# Reshaping a minibinder against dTDP-4-dehydrorhamnose reductase

Let's begin on the surface that the binder covered: an exposed strand edge, a neighbouring helix with hydrophobic side chains, and a rim of loops and charged residues. It belonged to our target, dTDP-4-dehydrorhamnose reductase from Sulfolobaceae. The 73-residue minibinder laid its third strand along that edge and rested its first helix against the target's helix.

The target sequence: MYKTLKEGKTVFAYKGYYSPISARKLASAIEELLALRKTGLLNVAGERISRYELALKIKEKFNLPGEVKEVDEVKGWTARRPFDSSLDYSKAKKILSVDFYSLDLEGMVL

The starting binder: MSKDEKVRKFVERELDKIIKRNPGVKIEIVDVESDEDSMRFRVMIVYKDQSPSEALYINFEIDKDEVNEDDDQ

This is the structural model for those sequences.
Amino acid sequence: MYKTLKEGKTVFAYKGYYSPISARKLASAIEELLALRKTGLLNVAGERISRYELALKIKEKFNLPGEVKEVDEVKGWTARRPFDSSLDYSKAKKILSVDFYSLDLEGMVL
Amino acid sequence: MSKDEKVRKFVERELDKIIKRNPGVKIEIVDVESDEDSMRFRVMIVYKDQSPSEALYINFEIDKDEVNEDDDQ
């Protein structure tokens, strides 16, 4: 996304939803979980966003010349790509004090 | 190296940094699922002197474009 837009090229982005987390946000959440000695199964995920919305936010934040065009991957015929595949992080949010779920645009392009 | 392998190695490097800061903790990738835009991971975290039956499992998702092909940034 970032490099393509910086070069003045077009990003073609799926409009379905997912929950990407930056590596540095993930690391912060894991560090707190280790300090709390938590066990079990947790989703540690970013806020629900589409790849189209994410690309637009990157273009705007970094003032990049490239374009973002929305695509419908349903025409690409993938039964494994639901429109909303975001992870429910509500359990981790109740446990943790760190903000692991807010969008981290800078962390995602580093 | 494939894009998926680059993303997996990126995640491994980030997890290794956590292990270095927390001596005795073990972190293993136990499941990986990939699509066109992102990879989903499940990792198992085992505390020092604990068994895997008492592990912490974390699911997360990494956008593949967080890992640039040139990796020099």

Every structure and binding outcome here was computed, and nothing was measured at the bench. A script chose the replacements, always in the binder, and made each variant from the running best, which at first was the starting design.

## I62F+D70Q

I62, on the binder's third strand, only grazed target I21, while D70, in its tail, formed a salt bridge with target K3. My guess from the prediction was that I62F+D70Q left binding about unchanged, so neither was kept.

F62 spread across target I21, S22, A23 and L26, but Q70 found no lasting partner, and binder E66 lost its hold on target S22 and A23. Gains and losses may have cancelled.

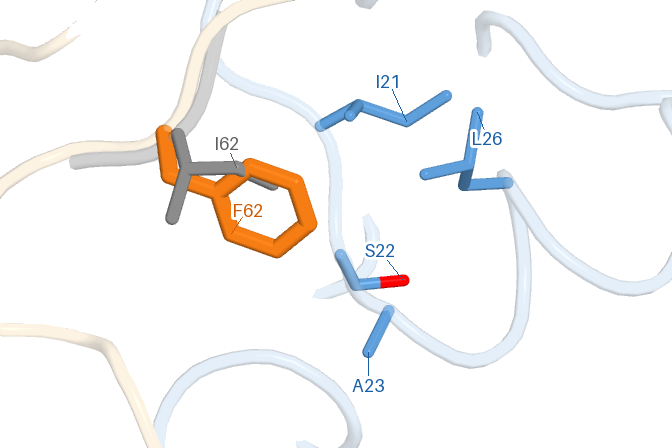
I62F beside target I21, S22, A23 and L26, with the old side chain gray, the new one orange and target residues blue. Here and below, any dashes link polar atoms that lie close in one sampled model; some don't hold up in repeat predictions, and the text doesn't count them.

## V25M+A55L

V25, on the first strand, rested against target L34, and loop residue A55 paired its backbone with target G40. After V25M+A55L, the binder was predicted to hold on about as tightly as the running best, which stayed.

Both contacts survived, and binder I45 also reached target L34. Backbone pairing presumably cared little about the side chain at 55.

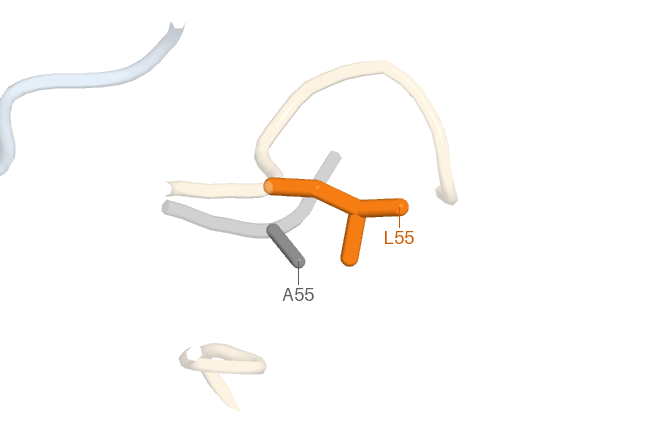
A55L, with no target residue near enough to draw.

## S34V

S34, also on the first strand, had no persistent contact with the target. The predicted affinity of S34V came out even with the running best, and the variant was set aside.

Valine found no partner either, which probably explained the tie.

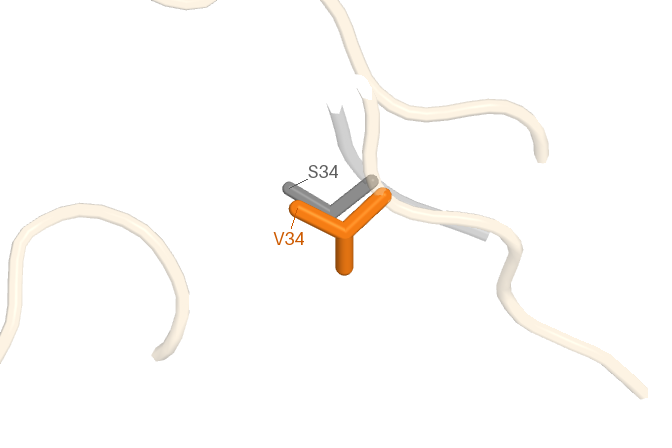
S34V, with no target residue within drawing distance.

## R40M+N68L

R40, on the second strand, hydrogen-bonded to target S85 and leaned on target L87; N68, in the tail, had no regular partner. My reading of the prediction was that R40M+N68L made little difference to binding, and the running best stood.

M40 kept only the L87 contact, and L68 stayed free. Binder E69 gained hydrogen bonds to the backbone of target M1 and Y2, perhaps in compensation.

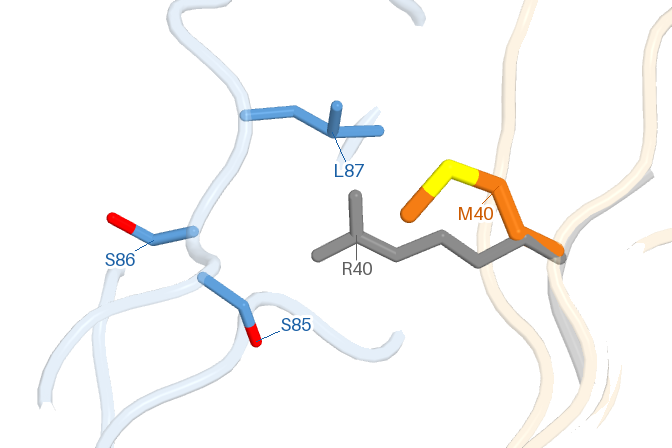
R40M with target S85, S86 and L87.

## E66Q

E66, in the loop after the third strand, lay against target S22 and M108 and hydrogen-bonded to the backbone of target A23. After E66Q, the modelled binder held on more tightly, and this became the running best.

Q66 preserved those contacts and added a hydrogen bond to the backbone of target I21. Why might that be? A carboxylate can only accept hydrogen bonds, whereas an amide can also donate, so glutamine probably matched this exposed backbone better.

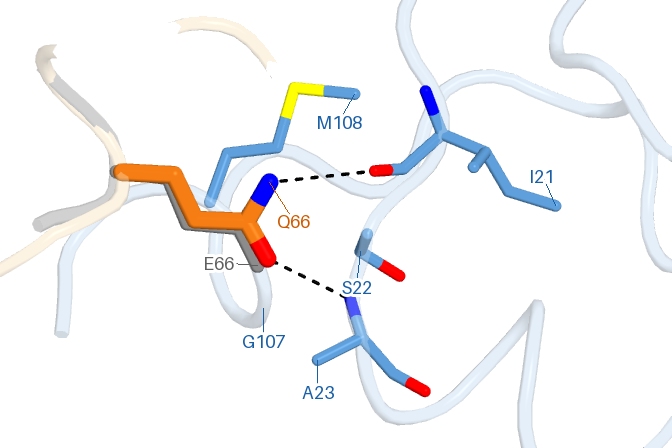
E66Q with target I21, S22, A23, G107 and M108.

## I58W

I58, midway along the third strand, nestled against target I30, L33 and V44. The computed affinity of I58W came out far behind the running best, so isoleucine stayed.

W58 touched target L26, I30 and V44. Around it, binder I18 and V25 lost contacts with target A27 and L34, and binder Y47 lost its hydrogen bond to target L33. Despite gains elsewhere, the bulky ring probably disturbed the fit against the target helix.

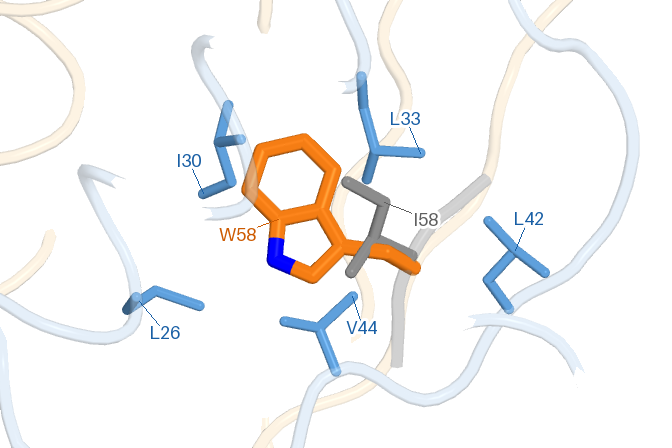
I58W with target L26, I30, L33, L42 and V44.

## L56Q

L56, on the same strand, sat among target L33, K38, T39 and L42. Going by the prediction, I took L56Q to leave binding much the same, and it was not carried forward.

Glutamine kept those neighbours and hydrogen-bonded to the backbone of target G40. Apparently a polar residue was acceptable here when long enough to preserve the packing.

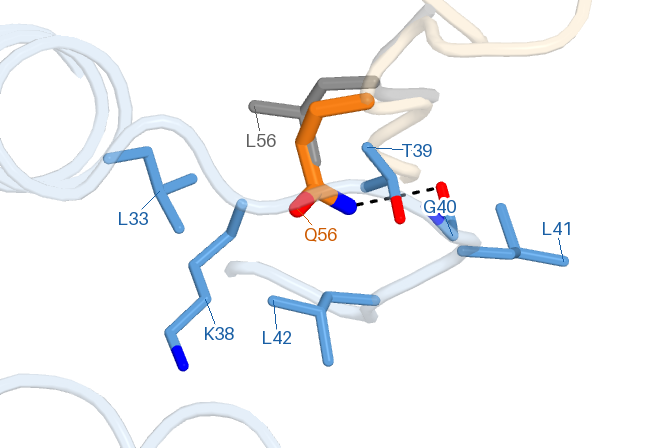
L56Q with target L33, K38, T39, G40, L41 and L42.

## D35F+R42Q

Loop residue D35 brushed target R81, and R42, on the second strand, scarcely reached target L41. After D35F+R42Q, the expected grip was about that of the running best, which remained in place.

F35 lay against R81, but binder D37 lost its salt bridge to that arginine, possibly an even trade. Q42 remained marginal.

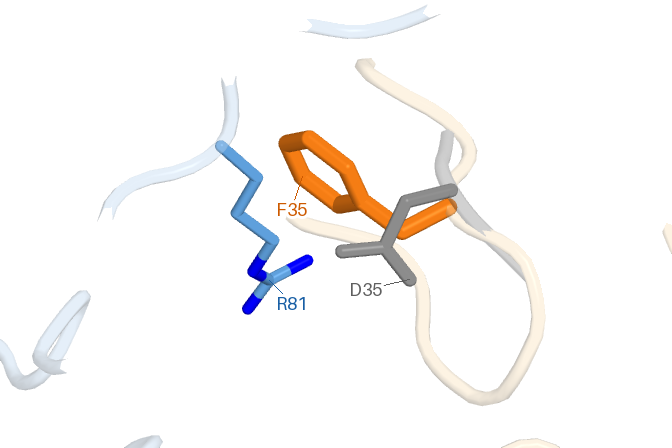
D35F with target R81.

## S34V+E36P

S34 still lacked a partner, while E36, in the loop between the first two strands, touched target V74. The predicted affinity of S34V+E36P came out ahead, and both replacements joined E66Q in the running best.

P36 fitted against target V74, W77 and R81, while V34 just skimmed W77. Farther away, binder D49 and Q50 engaged target R37. Proline may have stiffened the loop while offering a nonpolar ring. The earlier tie for S34V hinted that proline mattered more, but E36P was never tried alone.

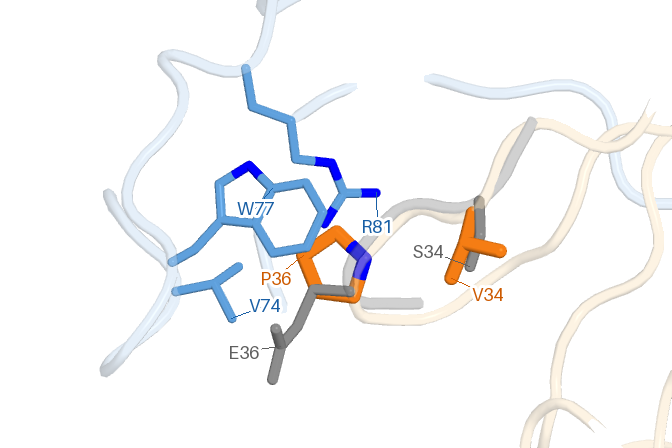
S34V+E36P with target V74, W77 and R81.

## L56S+N59H

Back on the third strand, L56 contacted target L33, K38 and T39; N59 paired with the backbone of target L42 and V44 and hydrogen-bonded to target N43. My guess, given the prediction, was that L56S+N59H weakened binding, and the pair was dropped.

H59 retained its bonds and reached target L87. S56 hydrogen-bonded to the K38 backbone but lost leucine's packing, and binder Y47 let go of K38. I suspected the short serine, although neither replacement was isolated.

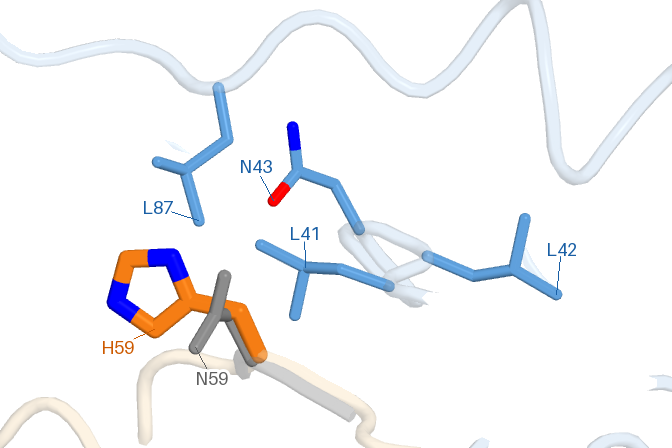
N59H with target L41, L42, N43 and L87.

## Y47W+E61I

Y47, on the second strand, lay across target L34, R37 and K38. E61, on the third, touched target Y18 and hydrogen-bonded to the backbone of target S19 and I21. After Y47W+E61I, the binder was predicted to hold about as tightly as before, so the running best stayed.

W47 lost K38. I61 kept the backbone pairing with I21 and settled against target S19, P20 and L87. New nonpolar contact may have offset the lost hydrogen bonds.

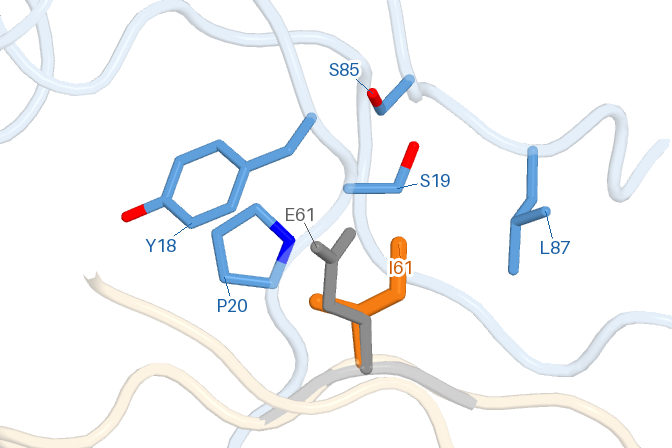
E61I with target Y18, S19, P20, S85 and L87.

## R21N+Q66N

R21, on the first helix, formed a salt bridge with target E31, and loop residue Q66 bonded to the backbone of target I21 and A23. The modelled affinity of R21N+Q66N fell behind the running best, and neither was retained.

N21 hardly reached E31, and N66 kept only its contact with target M108. Asparagine was probably too short at both sites, though their shares of the loss could not be separated.

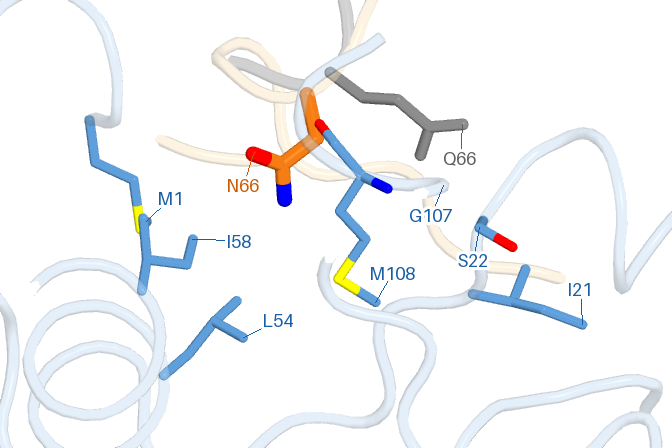
Q66N with target residues including I21, S22, G107 and M108.

## A55R

A55, just before the third strand, met target G40 backbone to backbone. I read the prediction for A55R as essentially unchanged binding, and alanine stayed.

Arginine made the same hydrogen bond, as leucine had, again suggesting that the backbone did the work.

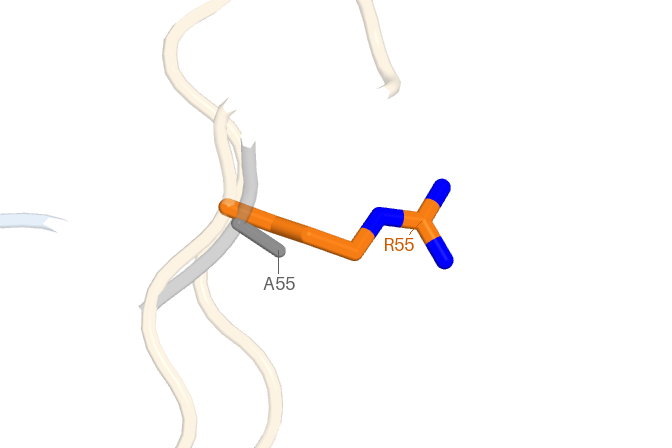
A55R, with no target residue close enough to show.

## D37H

Loop residue D37 formed salt bridges with target R51 and R81. After D37H, the computed hold was about as tight as that of the running best, which was kept.

Histidine still rested against R51, but the salt bridges were gone. The contacts did not explain why that cost so little.

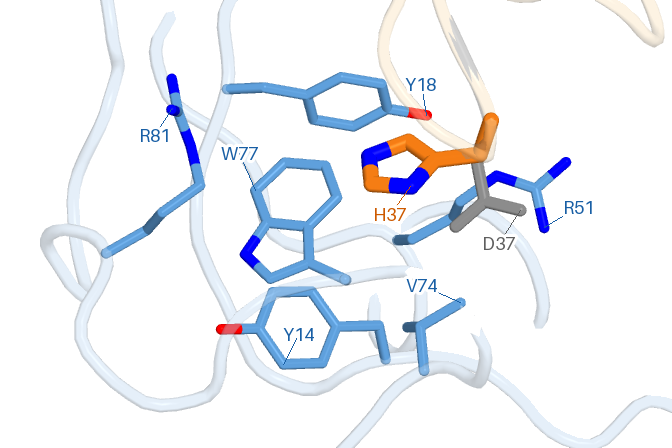
D37H with target Y14, Y18, R51, V74, W77 and R81.

## N59L

N59 joined the third strand to the backbone of target L42 and V44 and also hydrogen-bonded to target N43. The expected affinity of N59L came out level with the running best, so asparagine remained.

Leucine lost the bond to N43 but lay against it and target L87. The backbone pairing persisted, and probably mattered more.

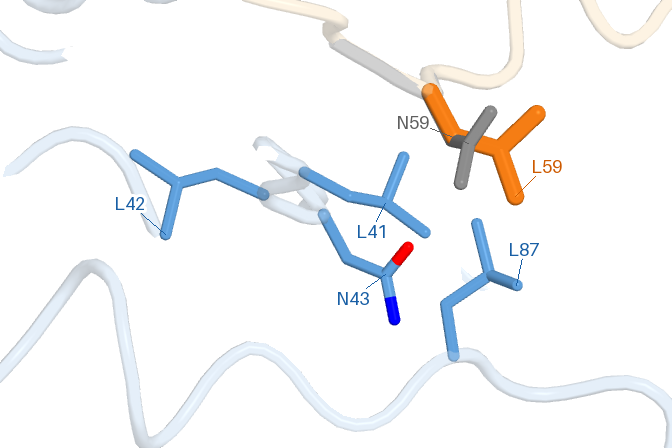
N59L with target L41, L42, N43 and L87.

## E14T+Q50N

E14, on the first helix, leaned on target A23, and loop residue Q50 hydrogen-bonded to target R37. My guess from the modelling was that E14T+Q50N left binding about where it was, and the pair was set aside.

T14 only grazed A23, while N50 kept the bond to R37. The packing at 14 may have contributed little.

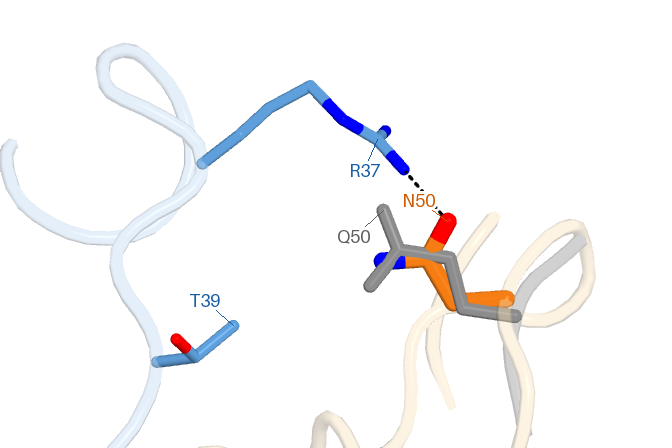
Q50N with target R37 and T39.

## I18L+I62T

I18, on the first helix, sat against target A27 and I30, while I62, on the third strand, lightly touched target I21. After I18L+I62T, the binder was predicted to hold on more loosely than the running best, and both were discarded.

L18 kept its neighbours and added target E31. T62 lost contact, and binder Q66 lost its hydrogen bond to target A23. That disturbance might have explained the decline, but either replacement could have caused it.

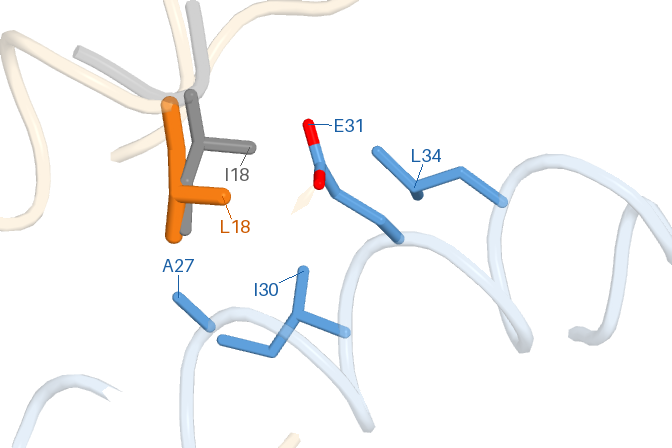
I18L with target A27, I30, E31 and L34.

## S34V+E36P+E66Q

That brought us to the overall best, S34V+E36P+E66Q, which had a confidently modelled interface and was predicted to bind better than the start.

Its sequence: MSKDEKVRKFVERELDKIIKRNPGVKIEIVDVEVDPDSMRFRVMIVYKDQSPSEALYINFEIDKDQVNEDDDQ

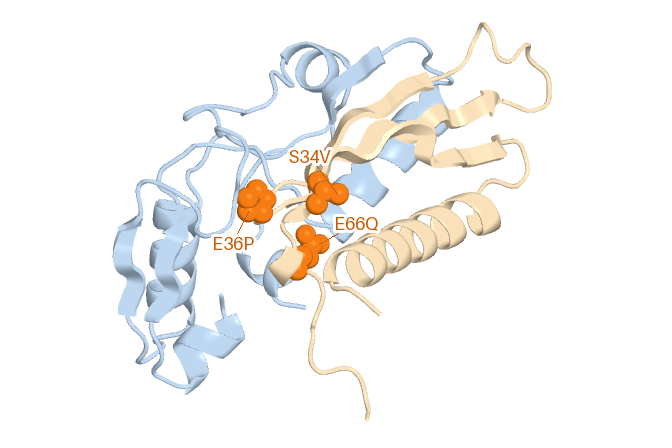
The whole complex, with the target pale blue, the binder pale orange and the side chains of S34V+E36P+E66Q as orange spheres.

So what did this target want? The predictions favored a binder strand paired with target G40, L42, V44 and I21 through the backbone of binder positions 55, 57, 59 and 61. Side chains at 55, 59 and 61 could vary without breaking that pairing. Alongside, binder I18, Y47, L56, I58 and F60 covered the target helix, with a moderately sized hydrophobic residue preferred at 58 and either leucine or glutamine accepted at 56.

At the rim, the predictions favored glutamine at binder position 66, able to reach the target backbone and both donate and accept hydrogen bonds, and proline at 36, together with valine at 34, beside target V74, W77 and R81.

They argued most strongly against tryptophan at 58. With less certainty, because these came in pairs, they also discouraged shortening binder residues 21, 56 and 66, and combining leucine at 18 with threonine at 62.